Reading the Interface Between a Small Binder and a DUF779 Protein

The surface covered here centres on a strand of the target, A65 to H68, with W78 and L81 beside it. W66 and W78 make it strongly aromatic. At one end lie the acidic residues E27, E29 and D70; at the other, a loop carries C47 and Y50. The target is a DUF779 domain-containing protein from Streptomycetaceae, and the binder is a 93-residue miniprotein. All structures and outcomes below are computed, with each design judged at its modelled interface; nothing has been measured.

The target's sequence: MTELERPLLADVYPALVSFLGTALVAEGEPGLARSVERLRFHGWCGCGPYCGYLRTAPEGRAENAWIHLDDGEEPRVWLQLDRDQASFAGMEICEFRLGPAPALDPDRPPHVK

The starting binder's sequence: SFGFNHDIAKEVVELPDPDEALREFRIYLEFMIRQGAAHPAMNLIGGVADKFLRQGNREAMEKTRAILRELLPMVPPDSHLYRTIEETIEELA

Here is the predicted structure of the unmutated complex.
């Protein structure tokens, strides 16, 4: 499956993409905020119970560099930079409610609501 | 307010004073554990463990193990992070 054939993250989890865009602009990162609009859903890591890591790039693109986003009240999301540092390879979903996906998401970890 | 950190593990690993590195390690690791941020936590643990293993710094390795043992009860025992902590404690022995 090519990158263009994976669904946009915005089509799977629109509330998440809206939050990320707003939060990144607030942090002075409008370029990264725009990159979120182009992210594609690459599935959940699924490495065990309580794993909330969502992939947004092909394997091997992750950099050990993280941006922590909260809304001033709750920890929300840890974003992992792509090696190009202009996009994201994935994110750990902590206290963010994703809500219903437009399609069934049978691989969503049970603790991620 | 939003937080912004690039390469937390690298910043900790690159601290030349091992005691300073261990203080920052403990602070960030506990923060990540309380947030349920398993992947950032595993990345930080791996970076710090690799640093002290490559240096052969036994004192820092033992202090790393002590921090991991102290924090382990906060981690769900059936999680990947729990297994990573246990394996790292053994690796640094």
């Amino acid at each position: 499956m090519t990158e263009l054939e994976r669904p946009l993250l915005a089509d799977v989890y629109p509330a998440l993409v809206s939050f990320l865009g707003t939060a990144l602009v607030a942090e002075g990162e409008p370029g990264l905020a725009r990159s979120v609009e182009r992210l594609r859903f690459h599935g959940w890591c699924g490495c065990g119970p309580y794993c909330g890591y969502l992939r947004t790039a092909p394997e091997g693109r992750a950099e050990n560099a993280w941006i922590h986003l909260d809304d001033g009240e709750e920890p929300r999301v840890w974003l992992q930079l792509d090696r190009d540092q202009a996009s994201f390879a994935g994110m750990e979903i902590c206290e963010f409610r994703l809500g219903p996906a437009p399609a069934l998401d049978p691989d969503r970890p049970p603790h991620v609501k | 307010s939003f937080g912004f950190n690039h390469d937390i593990a690298k910043e900790v690993v690159e601290l030349p004073d091992p005691d300073e590195a261990l203080r920052e390690f403990r602070i960030y690791l506990e923060f990540m554990i309380r947030q349920g941020a398993a992947h950032p936590a595993m990345n930080l643990i791996g970076g710090v463990a690799d640093k002290f293993l490559r240096q052969g710094n036994r004192e820092a390795m033992e202090k790393t193990r002590a921090i991991l043992r102290e924090l382990l009860p906060m981690v769900p025992p059936d999680s990947h992070l729990y297994r990573t902590i246990e394996e790292t404690i053994e690796e640094l022995a």

In the starting model, the binder's first residues form a loop and short strand along the target strand. F2 reaches toward E27 and D70, F31 and M32 lie on W78, and H39 sits among C45, Y53 and W66. Near the binder's far end, P76 and D78 meet Y50, and H80 meets C47. This design is the first reference; an edited design replaces it only when it is predicted to do better.

The first round combines S1E in the opening loop, G36N in the loop after the second helix, and H80F in the last helix. Would you classify this variant as affinity-enhancing, affinity-reducing or neutral? It is predicted to be strongly affinity-reducing, so the reference stays. N36 gains a side-chain hydrogen bond to the backbone of Y50, but F80 loses H80's contact with C47. E1 remains near D70, where like charges may repel. The three effects cannot be separated.

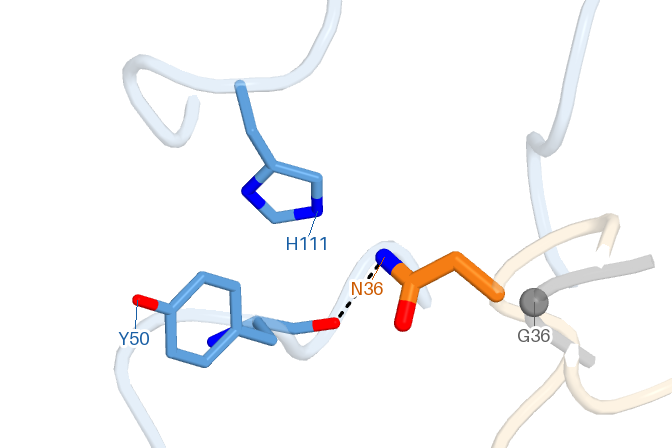
G36N in close-up, with the old side chain gray, the new one orange, and target residues Y50 and H111 blue. Each close-up shows one of several predicted models, with close polar atoms joined by dashes; only those that persist from model to model count as bonds in the text.

Next comes F4L, a single edit in the opening loop. Is it a favourable change for binding this target? Neither favourable nor harmful, by prediction, and the reference is unchanged. F4 lies against E29 and I67; the smaller L4 keeps only E29, and F2 also loses F19, A23 and A26. Those losses make no visible difference to the outcome, which the contacts alone do not explain.

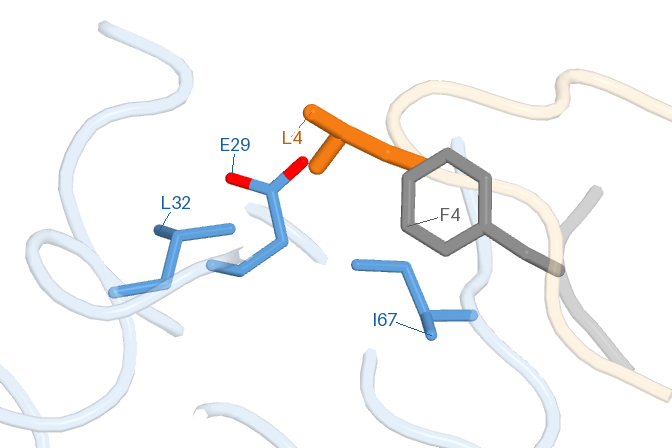
F4L, with the old binder laid onto the new pose and target residues E29, L32 and I67 shown.

Now take F2P in the opening loop, A21L in the second helix and H80Q in the last helix. Does the binder bind better or worse than the reference? Worse, according to the model, and none of the edits is kept. F2 starts with broad contact from F19 to D71 and a backbone hydrogen bond to E27; P2 has no steady contact at all. Proline's smaller, non-aromatic side chain may simply offer less. Q80 still meets C47, while position 21 touches nothing before or after.

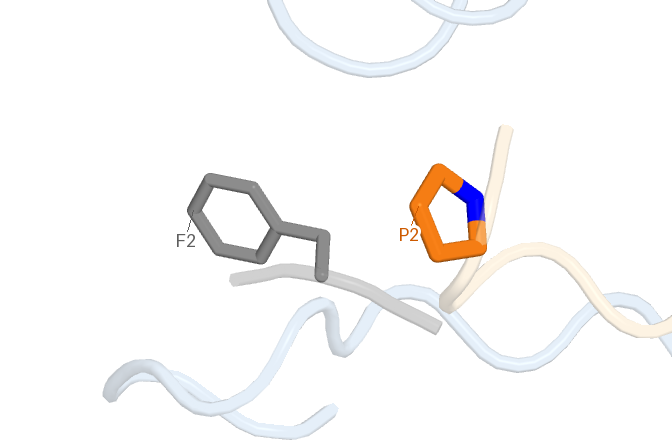
F2P, with the old binder laid onto the new pose; no target residue is close enough to be drawn.

Position 2 returns in the next round as F2N, paired with A38Y at the start of the third helix. Affinity-enhancing, affinity-reducing or neutral? Predicted neutral, so the reference stands. N2 gives up nearly all of F2's contacts and stays only loosely near E27 and D70. Y38, where alanine had only grazed E92, now rests against Y50. This new aromatic contact may offset the loss, though the pair does not show each edit's share.

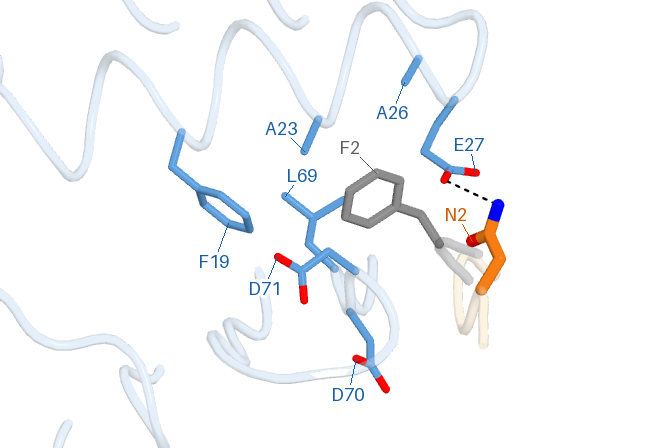
F2N beside target residues F19, A23, A26, E27, L69, D70 and D71.

What about F2Y together with I8N, at the start of the first helix: a favourable change? The prediction is neutral again, and neither edit is carried forward. Y2 keeps its contact with E27 but loses the rest of F2's neighbours, while N8 only grazes W78, which I8 had covered. Both positions give up contact without a visible penalty, and the listed contacts offer no clear reason.

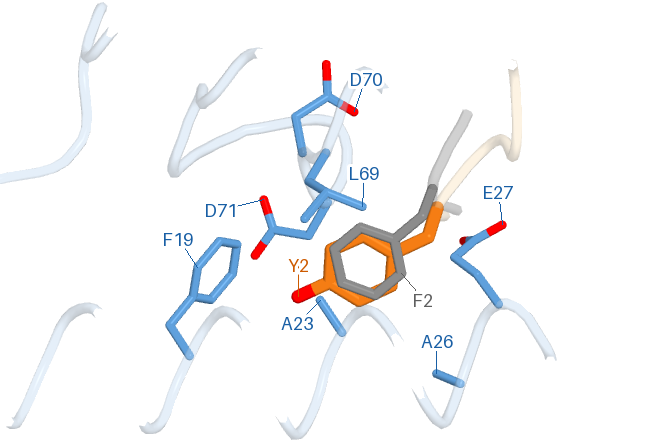
F2Y beside target residues F19, A23, A26, E27, L69, D70 and D71.

The following round makes three edits: N5H in the short strand, Q35I in the second helix and D78V in the loop before the last helix. Is binding better or worse than the reference? Worse, the model says, and the reference holds. Yet I35 settles on R76 and W78, V78 touches P49 as well as Y50, and H5 stays as loosely placed near W66 and I67 as N5 was. The contacts do not explain the decline, a reminder that more contact need not mean better predicted binding.

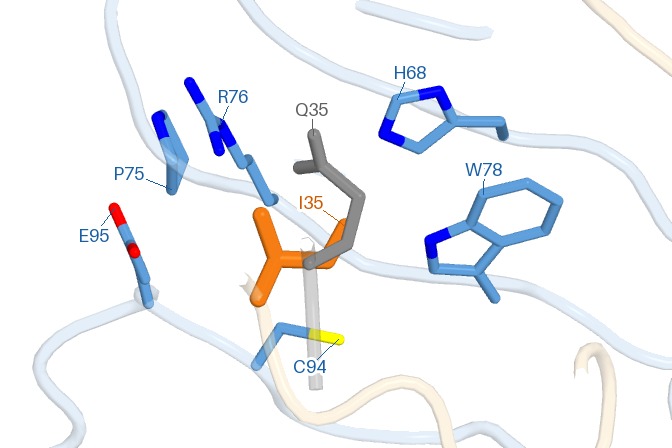
Q35I beside target residues H68, P75, R76, W78, C94 and E95.

Two edits now face the same target loop: P76R and S79L. How would you classify the pair? Affinity-reducing, by prediction, so both are dropped. R76 still touches Y50, as P76 did, and L79 makes firmer contact with Y50 than S79. The only listed loss is distant, between F2 and D71. Nothing at the loop itself accounts for the result.

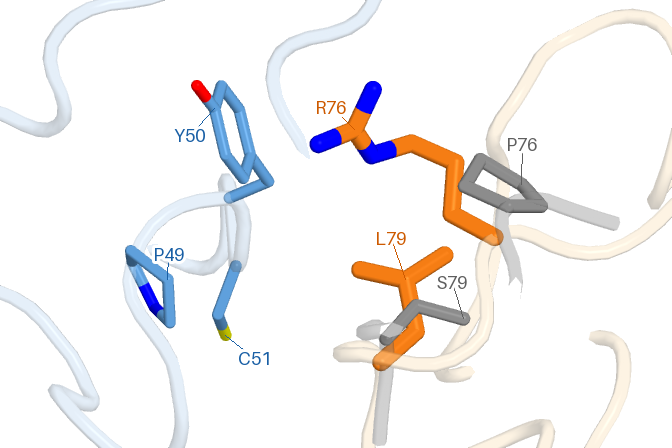
P76R and S79L beside target residues P49, Y50 and C51.

The next pair, A9Y in the first helix and Q35Y in the second, brings in two large aromatic side chains. Is that favourable? Unfavourable, in the computed ranking, and the reference remains. Y9 lies on N64, which A9 had only grazed. Y35 moves onto P75 and away from H68, W78 and C94, while F31 also gains P75. Such bulk may fit poorly here, but the contacts do not settle it.

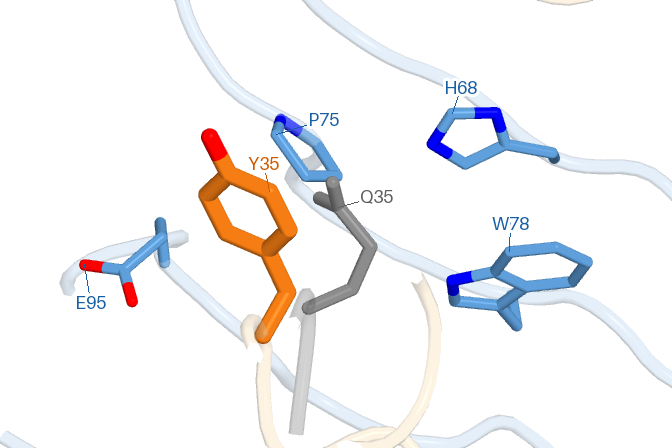
Q35Y beside target residues H68, P75, W78 and E95.

N5R then stands alone in the binder's short strand. Does it leave the binder better or worse than the reference? Better, the model predicts, and R5 is carried forward. The listed contacts are modest: R5 lies loosely near W66, I67 and now H68, while F2 loses F19 and D71, and F4 loses E29. One plausible reason is charge, since arginine brings a positive charge to an area that includes the acidic E29.

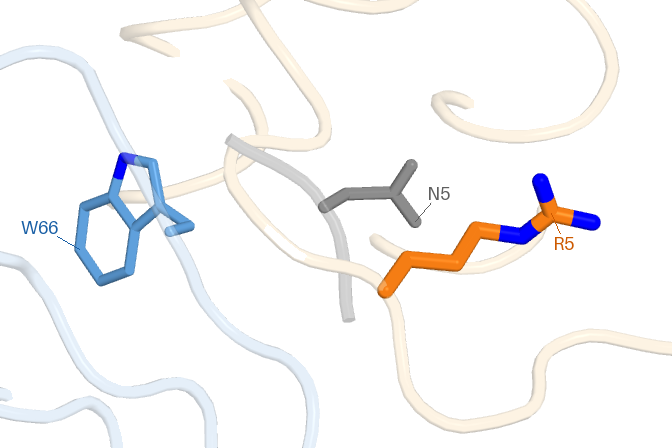
N5R beside target residue W66.

With R5 in place, the next round adds I8V, N43K in the third helix and P76I in the far loop. Is this combination affinity-enhancing, affinity-reducing or neutral? Predicted affinity-reducing, so the R5 design stays as the reference. N43 had hydrogen bonds to N64, W66 and Q80; K43 keeps only contact with N64. V8 loses I8's backbone pairing with W66 and its contact with W78. I76 still meets Y50, but D78 loses its hydrogen bond there. Lysine may be a poor stand-in for asparagine's compact polar group, though the three edits cannot be untangled.

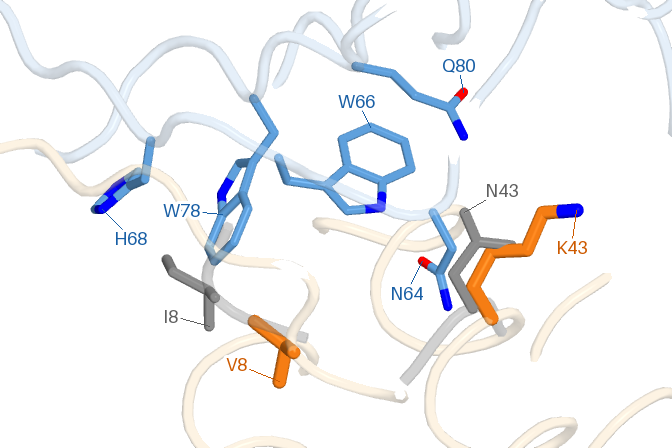
I8V and N43K beside target residues N64, W66, H68, W78 and Q80.

Now consider F4K, H6L and A38S together, the first two flanking R5. Would you call the set favourable? Yes, favourable by prediction, and all three join the reference. K4 and L6 form backbone-to-backbone hydrogen bonds with H68 and W66, and I8 does so with N64. F2 regains E27, although I8 leaves W78 and P40 leaves E92. S38 only grazes Y50 and E92. The added backbone bonds may help hold the binder along the target strand, but no single edit can claim the gain.

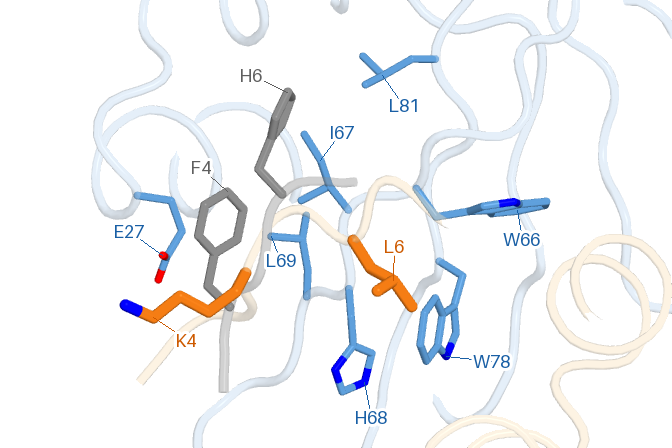
F4K and H6L beside target residues E27, W66, I67, H68, L69, W78 and L81.

The next round moves away from the target: E11D and V13A in the first helix, and L15I just after it. Better or worse than the reference? Worse, in the prediction, so none is kept for now. None of these positions touches the target before or after, and the only listed change is F2 losing A23. The contacts do not explain the result; an effect on the binder's own packing is possible.

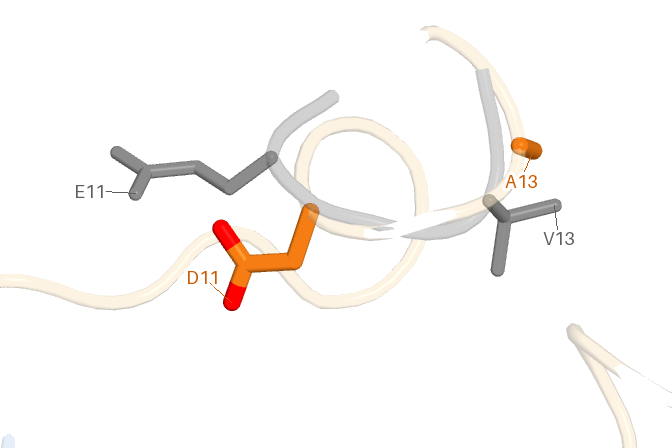
E11D and V13A; no target residue is close enough to be drawn.

G3D in the opening loop and P76D in the far loop come next. How does the pair classify? Strongly affinity-reducing, by prediction, and the reference is unchanged. G3 had sat near E27, H68 and L69; D3 has no steady contact. The backbone bonds from F2 to E27, K4 to H68 and I8 to N64 all disappear, though I8 returns to W78. D76 still meets Y50. A negative charge placed near E27 may be repelled, but P76D could also contribute.

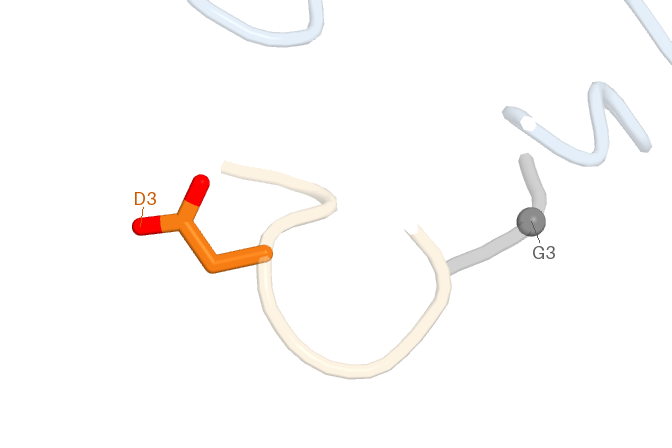
G3D, with the old binder laid onto the new pose; no target residue is close enough to be drawn.

L6D changes one residue in the middle of the binder's strand. Is it favourable? No; it is predicted to be highly unfavourable, and L6 stays. Its backbone bond with W66 is lost, along with those from F2 to E27, K4 to H68 and I8 to N64; D6 only grazes W66. This time the edit is alone, so the drop belongs to it. A likely reason is that a charged side chain suits this spot beside W66 less well than a greasy one.

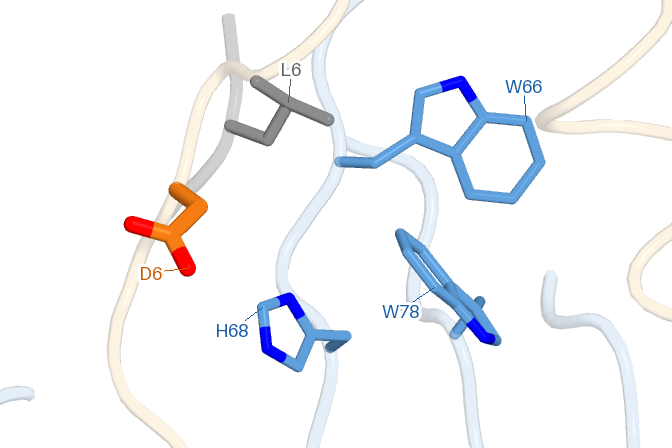
L6D beside target residues W66, H68 and W78.

Q35E swaps a neutral side chain for an acidic one of similar size. Better or worse than the reference? Neither: predicted binding looks about equal, and Q35 is retained. E35 has hydrogen bonds to H68 and W78 and contacts R76, but it loses P75 and brings its negative charge close to D70. The gain and the like-charge clash may roughly cancel.

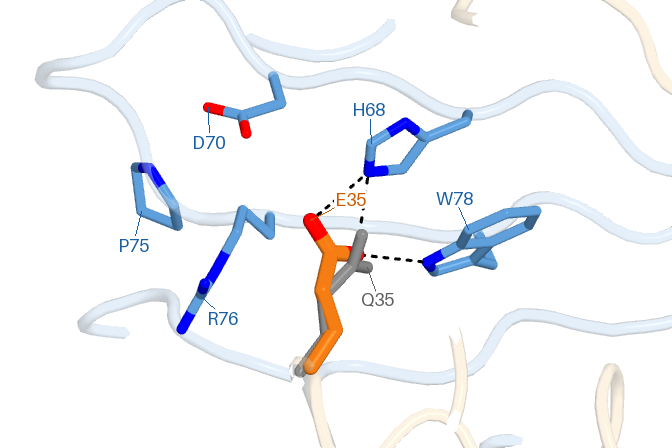
Q35E beside target residues H68, D70, P75, R76 and W78.

E11D and V13A now return without L15I. Would you classify the pair as affinity-enhancing, affinity-reducing or neutral? Affinity-enhancing, by prediction, and both edits are adopted. Neither residue touches the target, so any effect is indirect. Elsewhere, G3 gains a backbone hydrogen bond to H68 and K4 a salt bridge with D70, while F2 loses its contacts with A23 and E27. Against the earlier trio, the only difference is L15I, which points to that edit as the harmful part there.

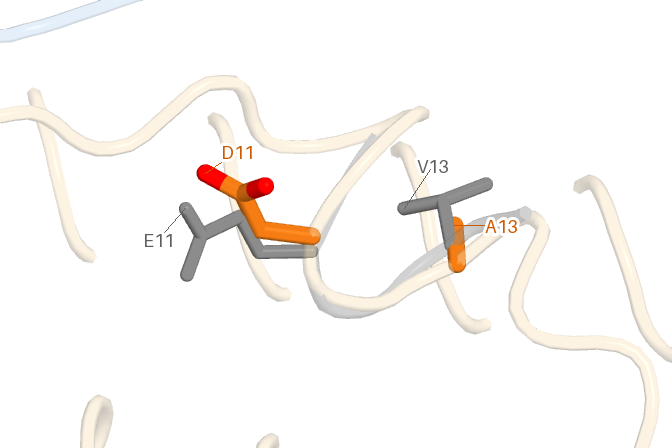
E11D and V13A; no target residue is close enough to be drawn.

The best design overall is therefore the one carrying F4K, N5R, H6L, E11D, V13A and A38S, predicted to be far better than the start. In its model, R5 forms a salt bridge with E29 and a hydrogen bond to Q85.

The best binder's sequence: SFGKRLDIAKDVAELPDPDEALREFRIYLEFMIRQGASHPAMNLIGGVADKFLRQGNREAMEKTRAILRELLPMVPPDSHLYRTIEETIEELA

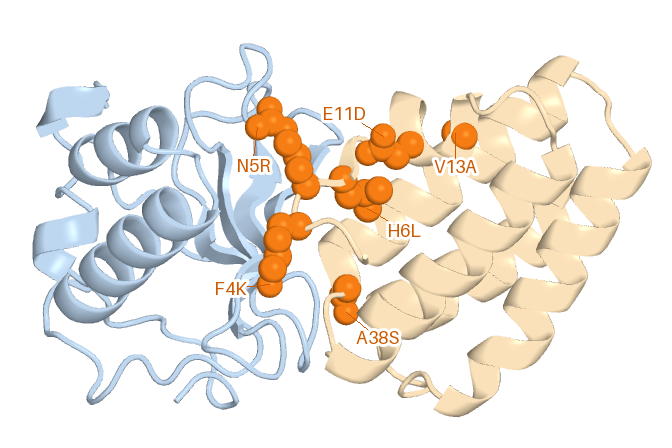
The whole final complex, with the target pale blue, the binder pale orange, and side chains that differ from the start as orange spheres.

What does this target seem to want? The predictions favor a binder strand that pairs by its backbone with N64, W66 and H68. Positive side chains suit the neighbouring acids: R5 helped on its own, while K4 arrived in a helpful trio. Position 6 favors leucine over aspartate, and G3 is best left without an acid. On the aromatic patch, F31, M32, A37, H39 and P40 hold W66 and W78, but they were never varied. N43 is worth keeping for its hydrogen bonds, with the caution that lysine was tried only in a group. Q35 tolerates glutamate, while isoleucine and tyrosine appeared only in losing sets. Near Y50, keep P76, D78 and S79: every replacement came in a weaker combination, though none was tested alone. H80 keeps C47 in reach, and so does glutamine, whereas phenylalanine does not. Position 2 is more forgiving than its many starting contacts suggest. Finally, avoid L15I, and remember that residues far from the target can still shift the prediction.